Client: The target is rodent Unc-45 myosin chaperone A, with this sequence: MTASSAEQLRKEGNELFKCGDYEGALTAYTQALDLGATPQDRAVLHRNRAACHLKLEEYEKAETEASKAVLTLETGVPSPTSV

The starting nanobody is: QVQLVESGGGLVQAGGSLRLSCAASGRTDSIKAMGWFRQAPGKEREIVGAINLEDGNTYYADSVRGRVTISRDYAQNTVYLQMNSLKPEDTAVYYCAAGKRPGWFLIRREKMYDYWGQGTQVTVSS

Predicted complex (target, then binder):
């Protein structure tokens, strides 16, 4: 099974976030990162993952994702995707 | 506004096959996704497989991949779940679900489904 695009997965993650499925949203954003995106799009995905982790009360992971978003914008280097 | 009725469950020996049916009625024009879920005793309900009705894309959970197939009959407003090489761990109540939100990933998530059938029992003996 393949996704159609990172943008589609991000939008689907947003829908899941709205309905409170934060684990589902996190997974969708992760797959969007795996497909590769512009540094700007990747930074948004990391920020969105941080929001998921905040809702799940996983504060260390949220801080890590927020840091990845900032680093991605500053360097343009793809950050690693991780659980 | 949408009713889903499962049928085809029953008792089967390990290694056997069953085909479940889900008949949809009512205001079905808004349905864009159909999914099959199952719940074994003492466990949370989990996805088995799903189909995006707009593009025909299917998803199957890893635990059943290669052993199940979803198909549909537009003339009968019916979706089928063909299950082969059944194992005792497949024993569960199987639910059909329908949703209004098509998508590559959305069809995999239980919260995206608005309508649910009553469930049909599948029991696989060893």
């Amino acid at each position: 099974m393949t996704a159609s695009s990172a943008e589609q997965l991000r939008k689907e993650g947003n829908e899941l976030f709205k309905c409170g499925d934060y684990e589902g949203a996190l997974t969708a954003y992760t797959q969007a990162l795996d497909l590769g995106a512009t540094p700007q799009d990747r930074a948004v995905l990391h920020r969105n993952r941080a929001a998921c982790h905040l809702k799940l009360e996983e504060y260390e992971k949220a801080e890590t994702e927020a840091s990845k978003a900032v680093l991605t914008l500053e360097t343009g280097v793809p950050s690693p995707t991780s659980v | 506004q949408v009713q889903l009725v499962e049928s085809g469950g029953g008792l089967v020996q390990a290694g056997g096959s069953l085909r479940l049916s889900c008949a949809a009625s009512g205001r079905t024009d808004s349905i864009k996704a159909m999914g099959w879920f199952r719940q074994a005793p003492g466990k949370e309900r989990e996805i088995v497989g799903a189909i995006n009705l707009e593009d025909g894309n299917t998803y199957y959970a890893d635990s059943v991949r290669g052993r199940v197939t979803i198909s549909r009959d537009y003339a009968q407003n019916t979706v089928y779940l063909q299950m082969n090489s059944l194992k005792p761990e497949d024993t569960a109540v199987y639910y059909c679900a329908a949703g209004k939100r098509p998508g590559w990933f959305l069809i995999r998530r239980e919260k995206m489904y608005d309508y649910w059938g009553q469930g049909t029992q599948v029991t696989v003996s060893s």

Consultant: All structures and binding outcomes here are computed predictions rather than measurements.

Client: Numbering sequentially along each chain, do Y to K at position 59 and L to F at position 106 make the nanobody a stronger binder?

Consultant: No, predicted binding is far weaker, so the start remains the running best. Binder L106, in CDR3, rests against target E12, E15 and L16, with a backbone hydrogen bond to E12. Binder Y59, in CDR2, makes no consistent contact. The variant cannot be placed reliably, and although position 106 is the likelier cause, neither substitution is isolated.

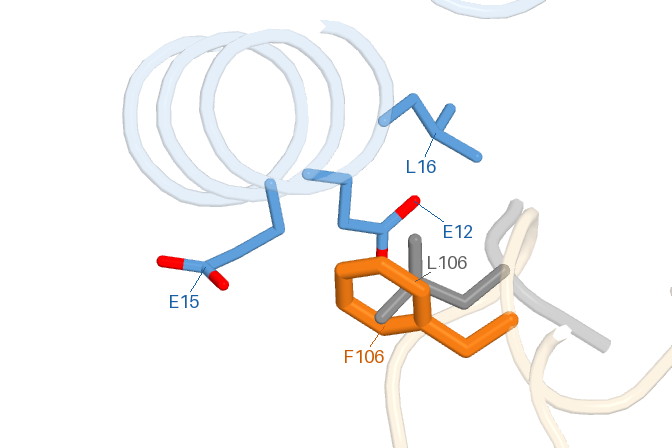
L to F at position 106, with the old side chain gray, the new orange, and target E12, E15 and L16 blue. Throughout, dashed lines are the polar contacts of just the one model drawn; some don't hold up in repeat predictions, and the text doesn't count them.

Client: Do R to S at position 101 and F to L at position 105 improve binding?

Consultant: Yes, a predicted improvement, and both carry forward. Binder S101 only grazes target E15, where arginine forms a salt bridge. Binder L105 trades target L16 and G24 for L9 and Q31, keeping T27, A28 and the backbone hydrogen bond to E12. Binder W104 also loses target M1 and L9. These contacts do not clearly explain the gain.

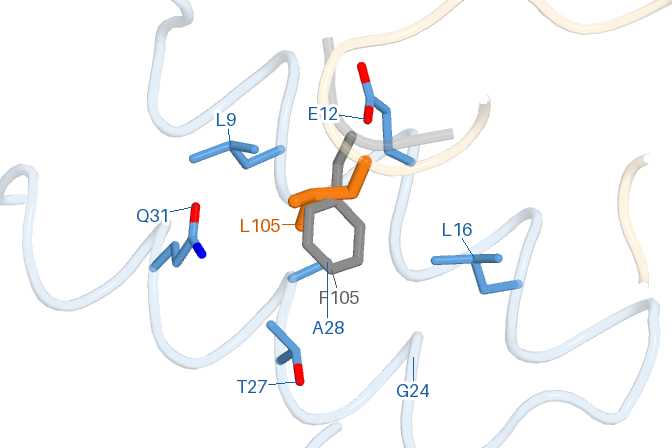
F to L at position 105, among target L9, L16, T27, A28 and Q31.

Client: Do G to T at position 103 and L to Q at position 106 reduce binding?

Consultant: Yes, sharply in the prediction, so both are dropped. Binder G103 just brushes target E12, while L106 lies against the helix. No dependable complex emerges. Threonine may crowd the loop, or polar glutamine may suit target L16 poorly.

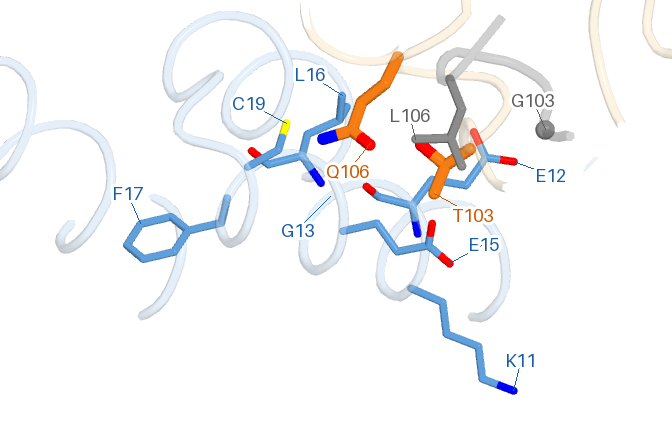
G to T at position 103 and L to Q at position 106, overlaid on the earlier pose by target E12, E15 and L16.

Client: With L to K at position 106 and R to K at position 109, does the variant outperform the running best?

Consultant: No, it is predicted to underperform badly, with no reliable placement. Binder R109 normally touches target L16 and G24 and forms a salt bridge with D21. Lysine preserves that charge, but at position 106 it puts a charge where leucine packs, which may be costly.

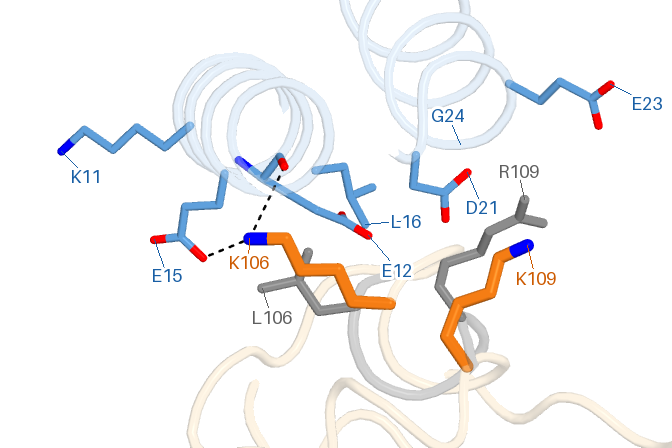
L to K at position 106 and R to K at position 109, near target E15, L16 and D21.

Client: Should P to A at position 102 and W to E at position 104 keep, gain or lose binding?

Consultant: They are expected to gain it, and both join the running best. Neither residue at 102 holds a steady contact. Binder E104 gives up tryptophan's packing against target T2 and A3 but retains the backbone hydrogen bond to E12, while binder M112 gains contact with target C19. The large ring seems dispensable, though neither substitution can take sole credit.

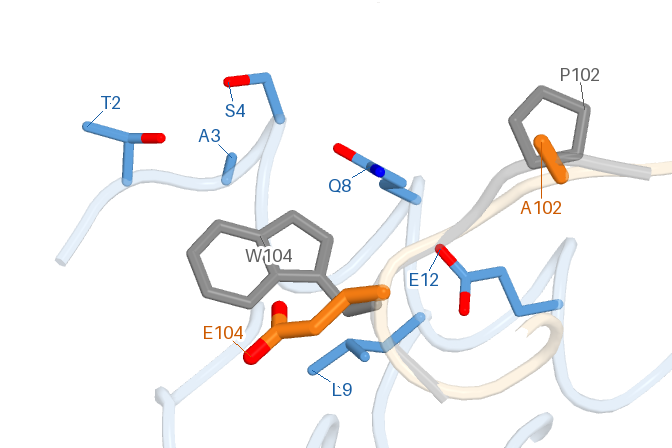
P to A at position 102 and W to E at position 104, near target T2, A3 and E12.

Client: Does S to Q at position 101 give a stronger binder?

Consultant: No, predicted binding is equivalent, and serine stays. Glutamine turns a glancing contact with target E15 into a hydrogen bond, but binder M112 loses target C19, perhaps offsetting it.

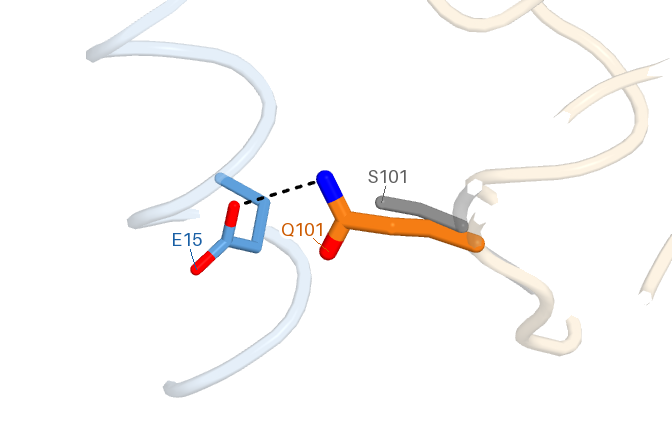
S to Q at position 101, beside target E15.

Client: Is L to I at position 105 an improvement?

Consultant: Yes, modelled binding improves, making this the running best. Isoleucine exchanges target L9 and Q31 for L16 and T27, retaining A28 and the backbone hydrogen bond to E12. Binder M112 shifts from target C19 to E15. Both side chains are hydrophobic and equal in size, so branching nearer the backbone probably fits these helices better.

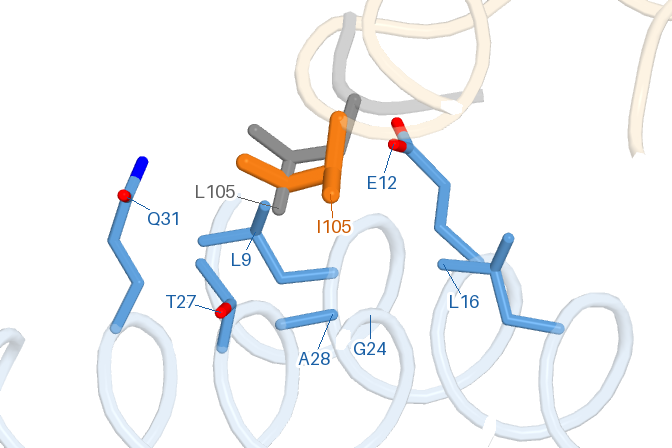
L to I at position 105, among target L9, L16, T27, A28 and Q31.

Client: Do I to Q at position 105 and L to Q at position 106 reduce binding?

Consultant: Yes, computed binding falls steeply, and neither is kept. Both original side chains lean on target L16, whereas the variant has no trustworthy placement. Two polar amides presumably cannot replace that hydrophobic packing.

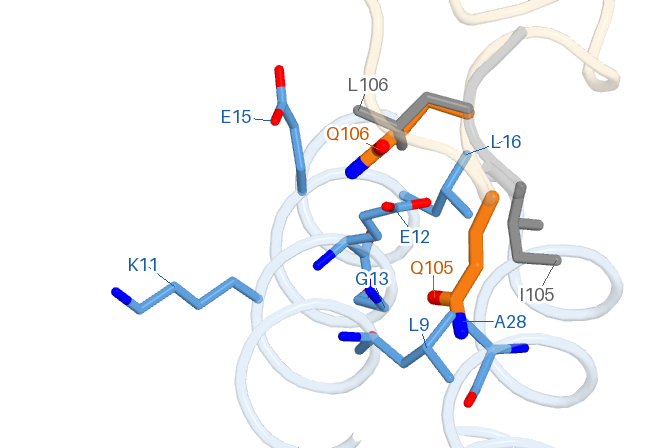
I to Q at position 105 and L to Q at position 106, overlaid on the earlier pose by target E12, L16 and A28.

Client: Does R to E at position 109 outperform the running best?

Consultant: No, it is predicted to do far worse, so arginine stays. The bound arrangement becomes uncertain. A negative charge replaces the salt bridge partner of target D21, making repulsion a plausible cause.

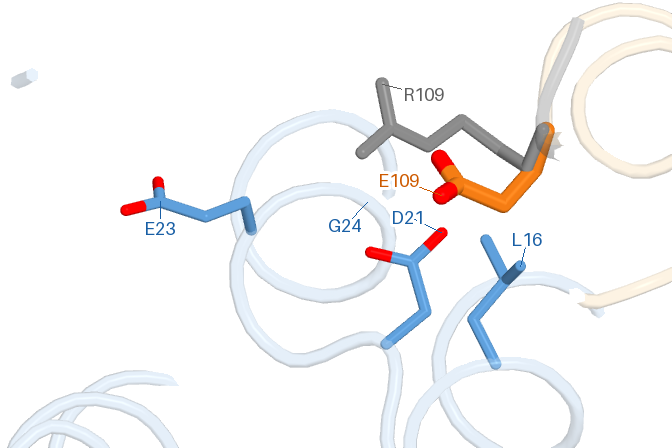
R to E at position 109, overlaid on the earlier pose by target D21 and E23.

Client: Is E to R at position 104 expected to keep, gain or lose binding?

Consultant: It is expected to keep it, and glutamate stays. Arginine adds packing against target L9 and preserves the backbone hydrogen bond to E12. Tolerance of either charge suggests that the backbone matters more here than the side chain.

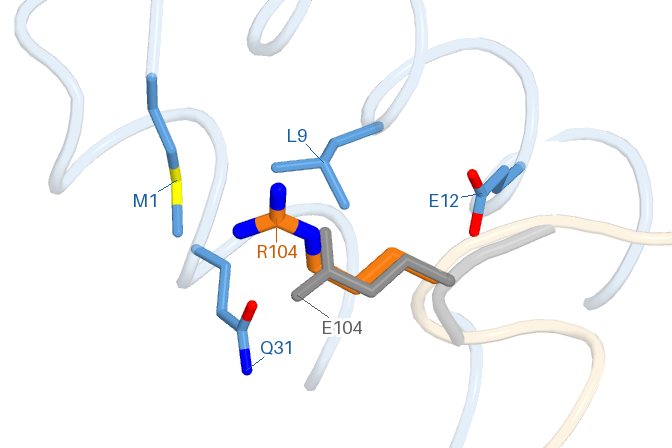
E to R at position 104, near target L9 and E12.

Client: Does M to Y at position 112 make a stronger binder?

Consultant: No, a much weaker one in the prediction, so methionine remains. It fits against target E15 and L16, while the tyrosine variant finds no convincing position. A rigid ring may be too bulky where a flexible chain fits.

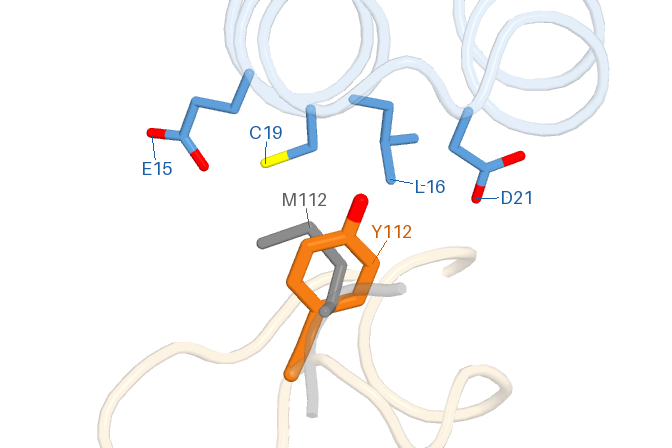
M to Y at position 112, near target E15, L16 and C19.

Client: Does R to S at position 109 improve binding?

Consultant: No, predicted binding is neither better nor worse, and arginine is retained. Serine replaces the salt bridge to target D21 with a hydrogen bond and loses the packing against L16 and G24. Binder S101 and M112 also lose their contacts with target E15. A positive charge thus seems optional, though glutamate is poorly tolerated.

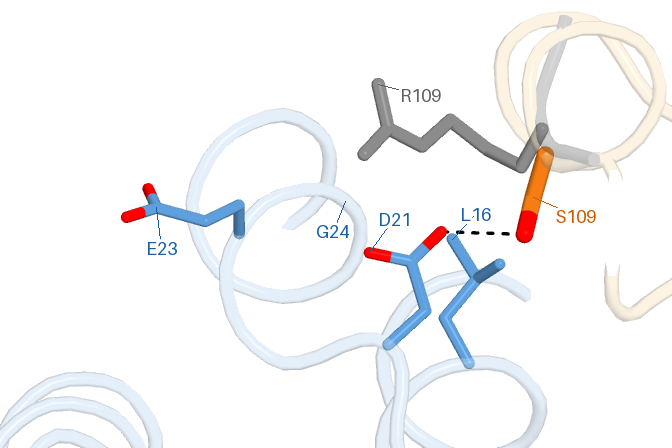
R to S at position 109, near target L16, D21 and G24.

Client: Do I to L at position 105 and L to F at position 106 reduce binding?

Consultant: Yes, the predicted loss is large, and both are discarded. Their packing around target L16 gives way to an uncertain complex. Leucine at 105 is accommodated in earlier steps, so suspicion falls on phenylalanine.

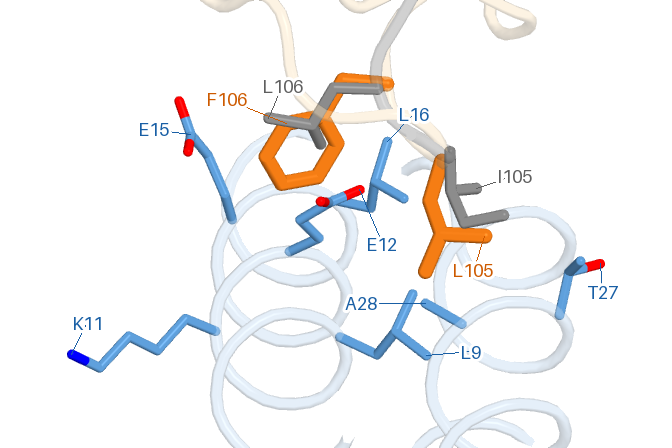
I to L at position 105 and L to F at position 106, overlaid on the earlier pose by target E15, L16 and T27.

Client: Do G to R at position 103 and E to R at position 104 outperform the running best?

Consultant: No, they fall far short in the prediction, without a credible placement. Arginine at 104 alone is tolerated, which points to position 103 or the combination. Glycine's small size or flexibility may help the neighbouring backbone reach target E12.

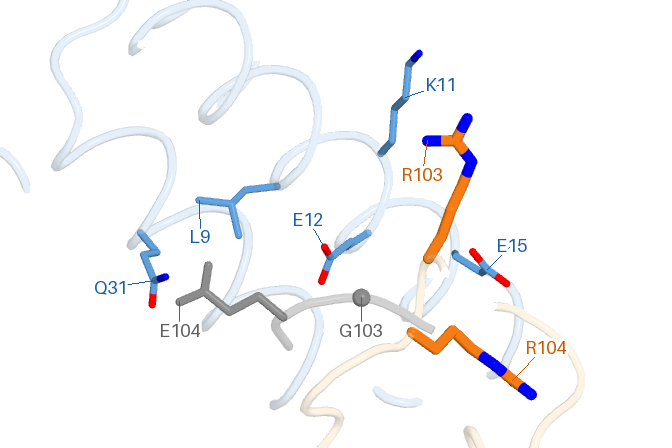
G to R at position 103 and E to R at position 104, overlaid on the earlier pose by target K11, E12 and E15.

Client: Would S to D at position 101 and L to G at position 106 keep, gain or lose binding?

Consultant: They are expected to lose it heavily, so neither carries forward. In the running best, binder S101 now hydrogen bonds to target E15, which aspartate might repel. Glycine removes the side chain that packs at 106. With no reliable complex, the two effects cannot be separated.

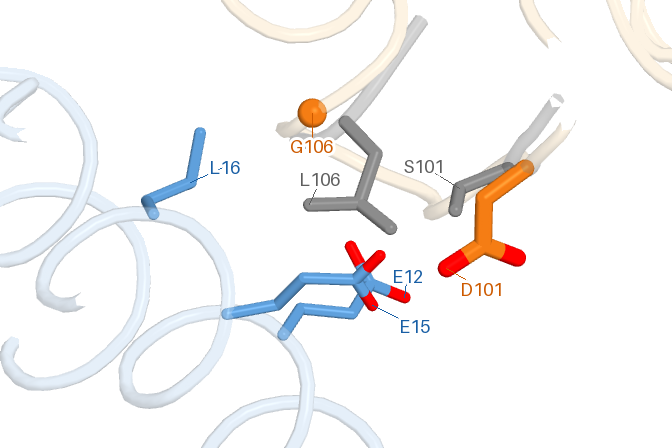
S to D at position 101 and L to G at position 106, overlaid on the earlier pose by target E12, E15 and L16.

Client: Does L to F at position 106 alone give a stronger binder?

Consultant: No, modelled binding is far weaker, and leucine stays. This substitution by itself leaves the placement unresolved. Since phenylalanine is also hydrophobic, the surface formed by target E12, E15 and L16 apparently selects for shape too.

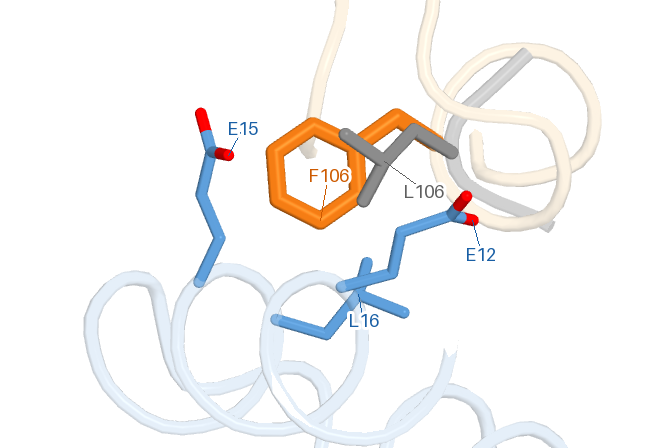
L to F at position 106, overlaid on the earlier pose by target E12, E15 and L16.

Client: Are E to L at position 104 and I to T at position 105 an improvement?

Consultant: No, a large predicted regression, and neither is adopted. Both backbone hydrogen bonds to target E12 persist, and binder L104 adds packing against target S5, Q8 and L9. Binder T105 gains another hydrogen bond to target E12 but loses L16, T27 and A28. That lost packing probably outweighs the additions, though the step does not isolate it.

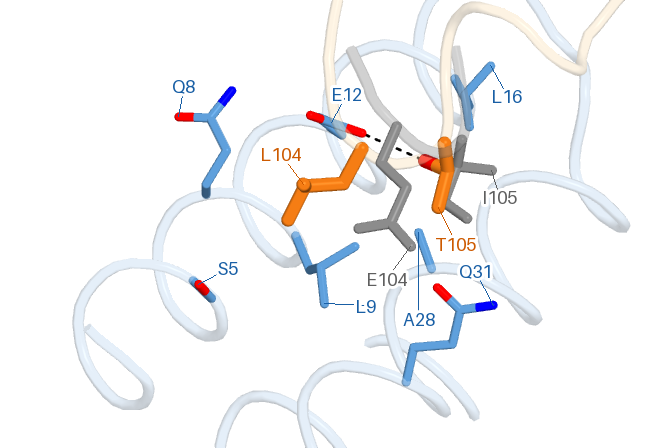
E to L at position 104 and I to T at position 105, near target Q8, L9, E12 and L16.

Client: Which design is best overall?

Consultant: The one carrying S101, A102, E104 and I105, predicted to bind far better than the start, with a confidently modelled interface: QVQLVESGGGLVQAGGSLRLSCAASGRTDSIKAMGWFRQAPGKEREIVGAINLEDGNTYYADSVRGRVTISRDYAQNTVYLQMNSLKPEDTAVYYCAAGKSAGEILIRREKMYDYWGQGTQVTVSS

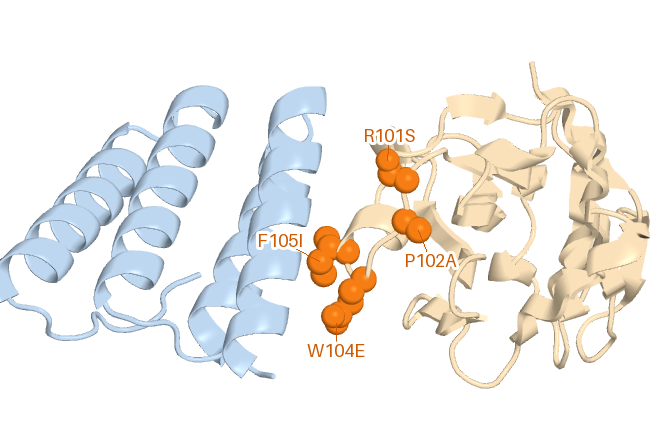
The final complex, with the target pale blue, the binder pale orange and side chains differing from the start as orange spheres.

Client: What does this target want from a binder?

Consultant: The predictions favor a CDR3 whose positions 104 to 106 make backbone hydrogen bonds to target E12, with nonaromatic hydrophobic side chains around target L16: isoleucine at 105, leucine at 106 and methionine at 112. At 109, arginine or serine can partner target D21, and at 101, serine or glutamine can partner target E15. Position 104 accepts either charge. Binder K111 contacts target C19, G20 and D21, but its alternatives are untested.

They disfavor phenylalanine at 106, tyrosine at 112 and glutamate at 109. On the less certain evidence of paired substitutions, they also favor keeping glycine at 103 and avoiding polar side chains at 105 and 106, or glycine at 106.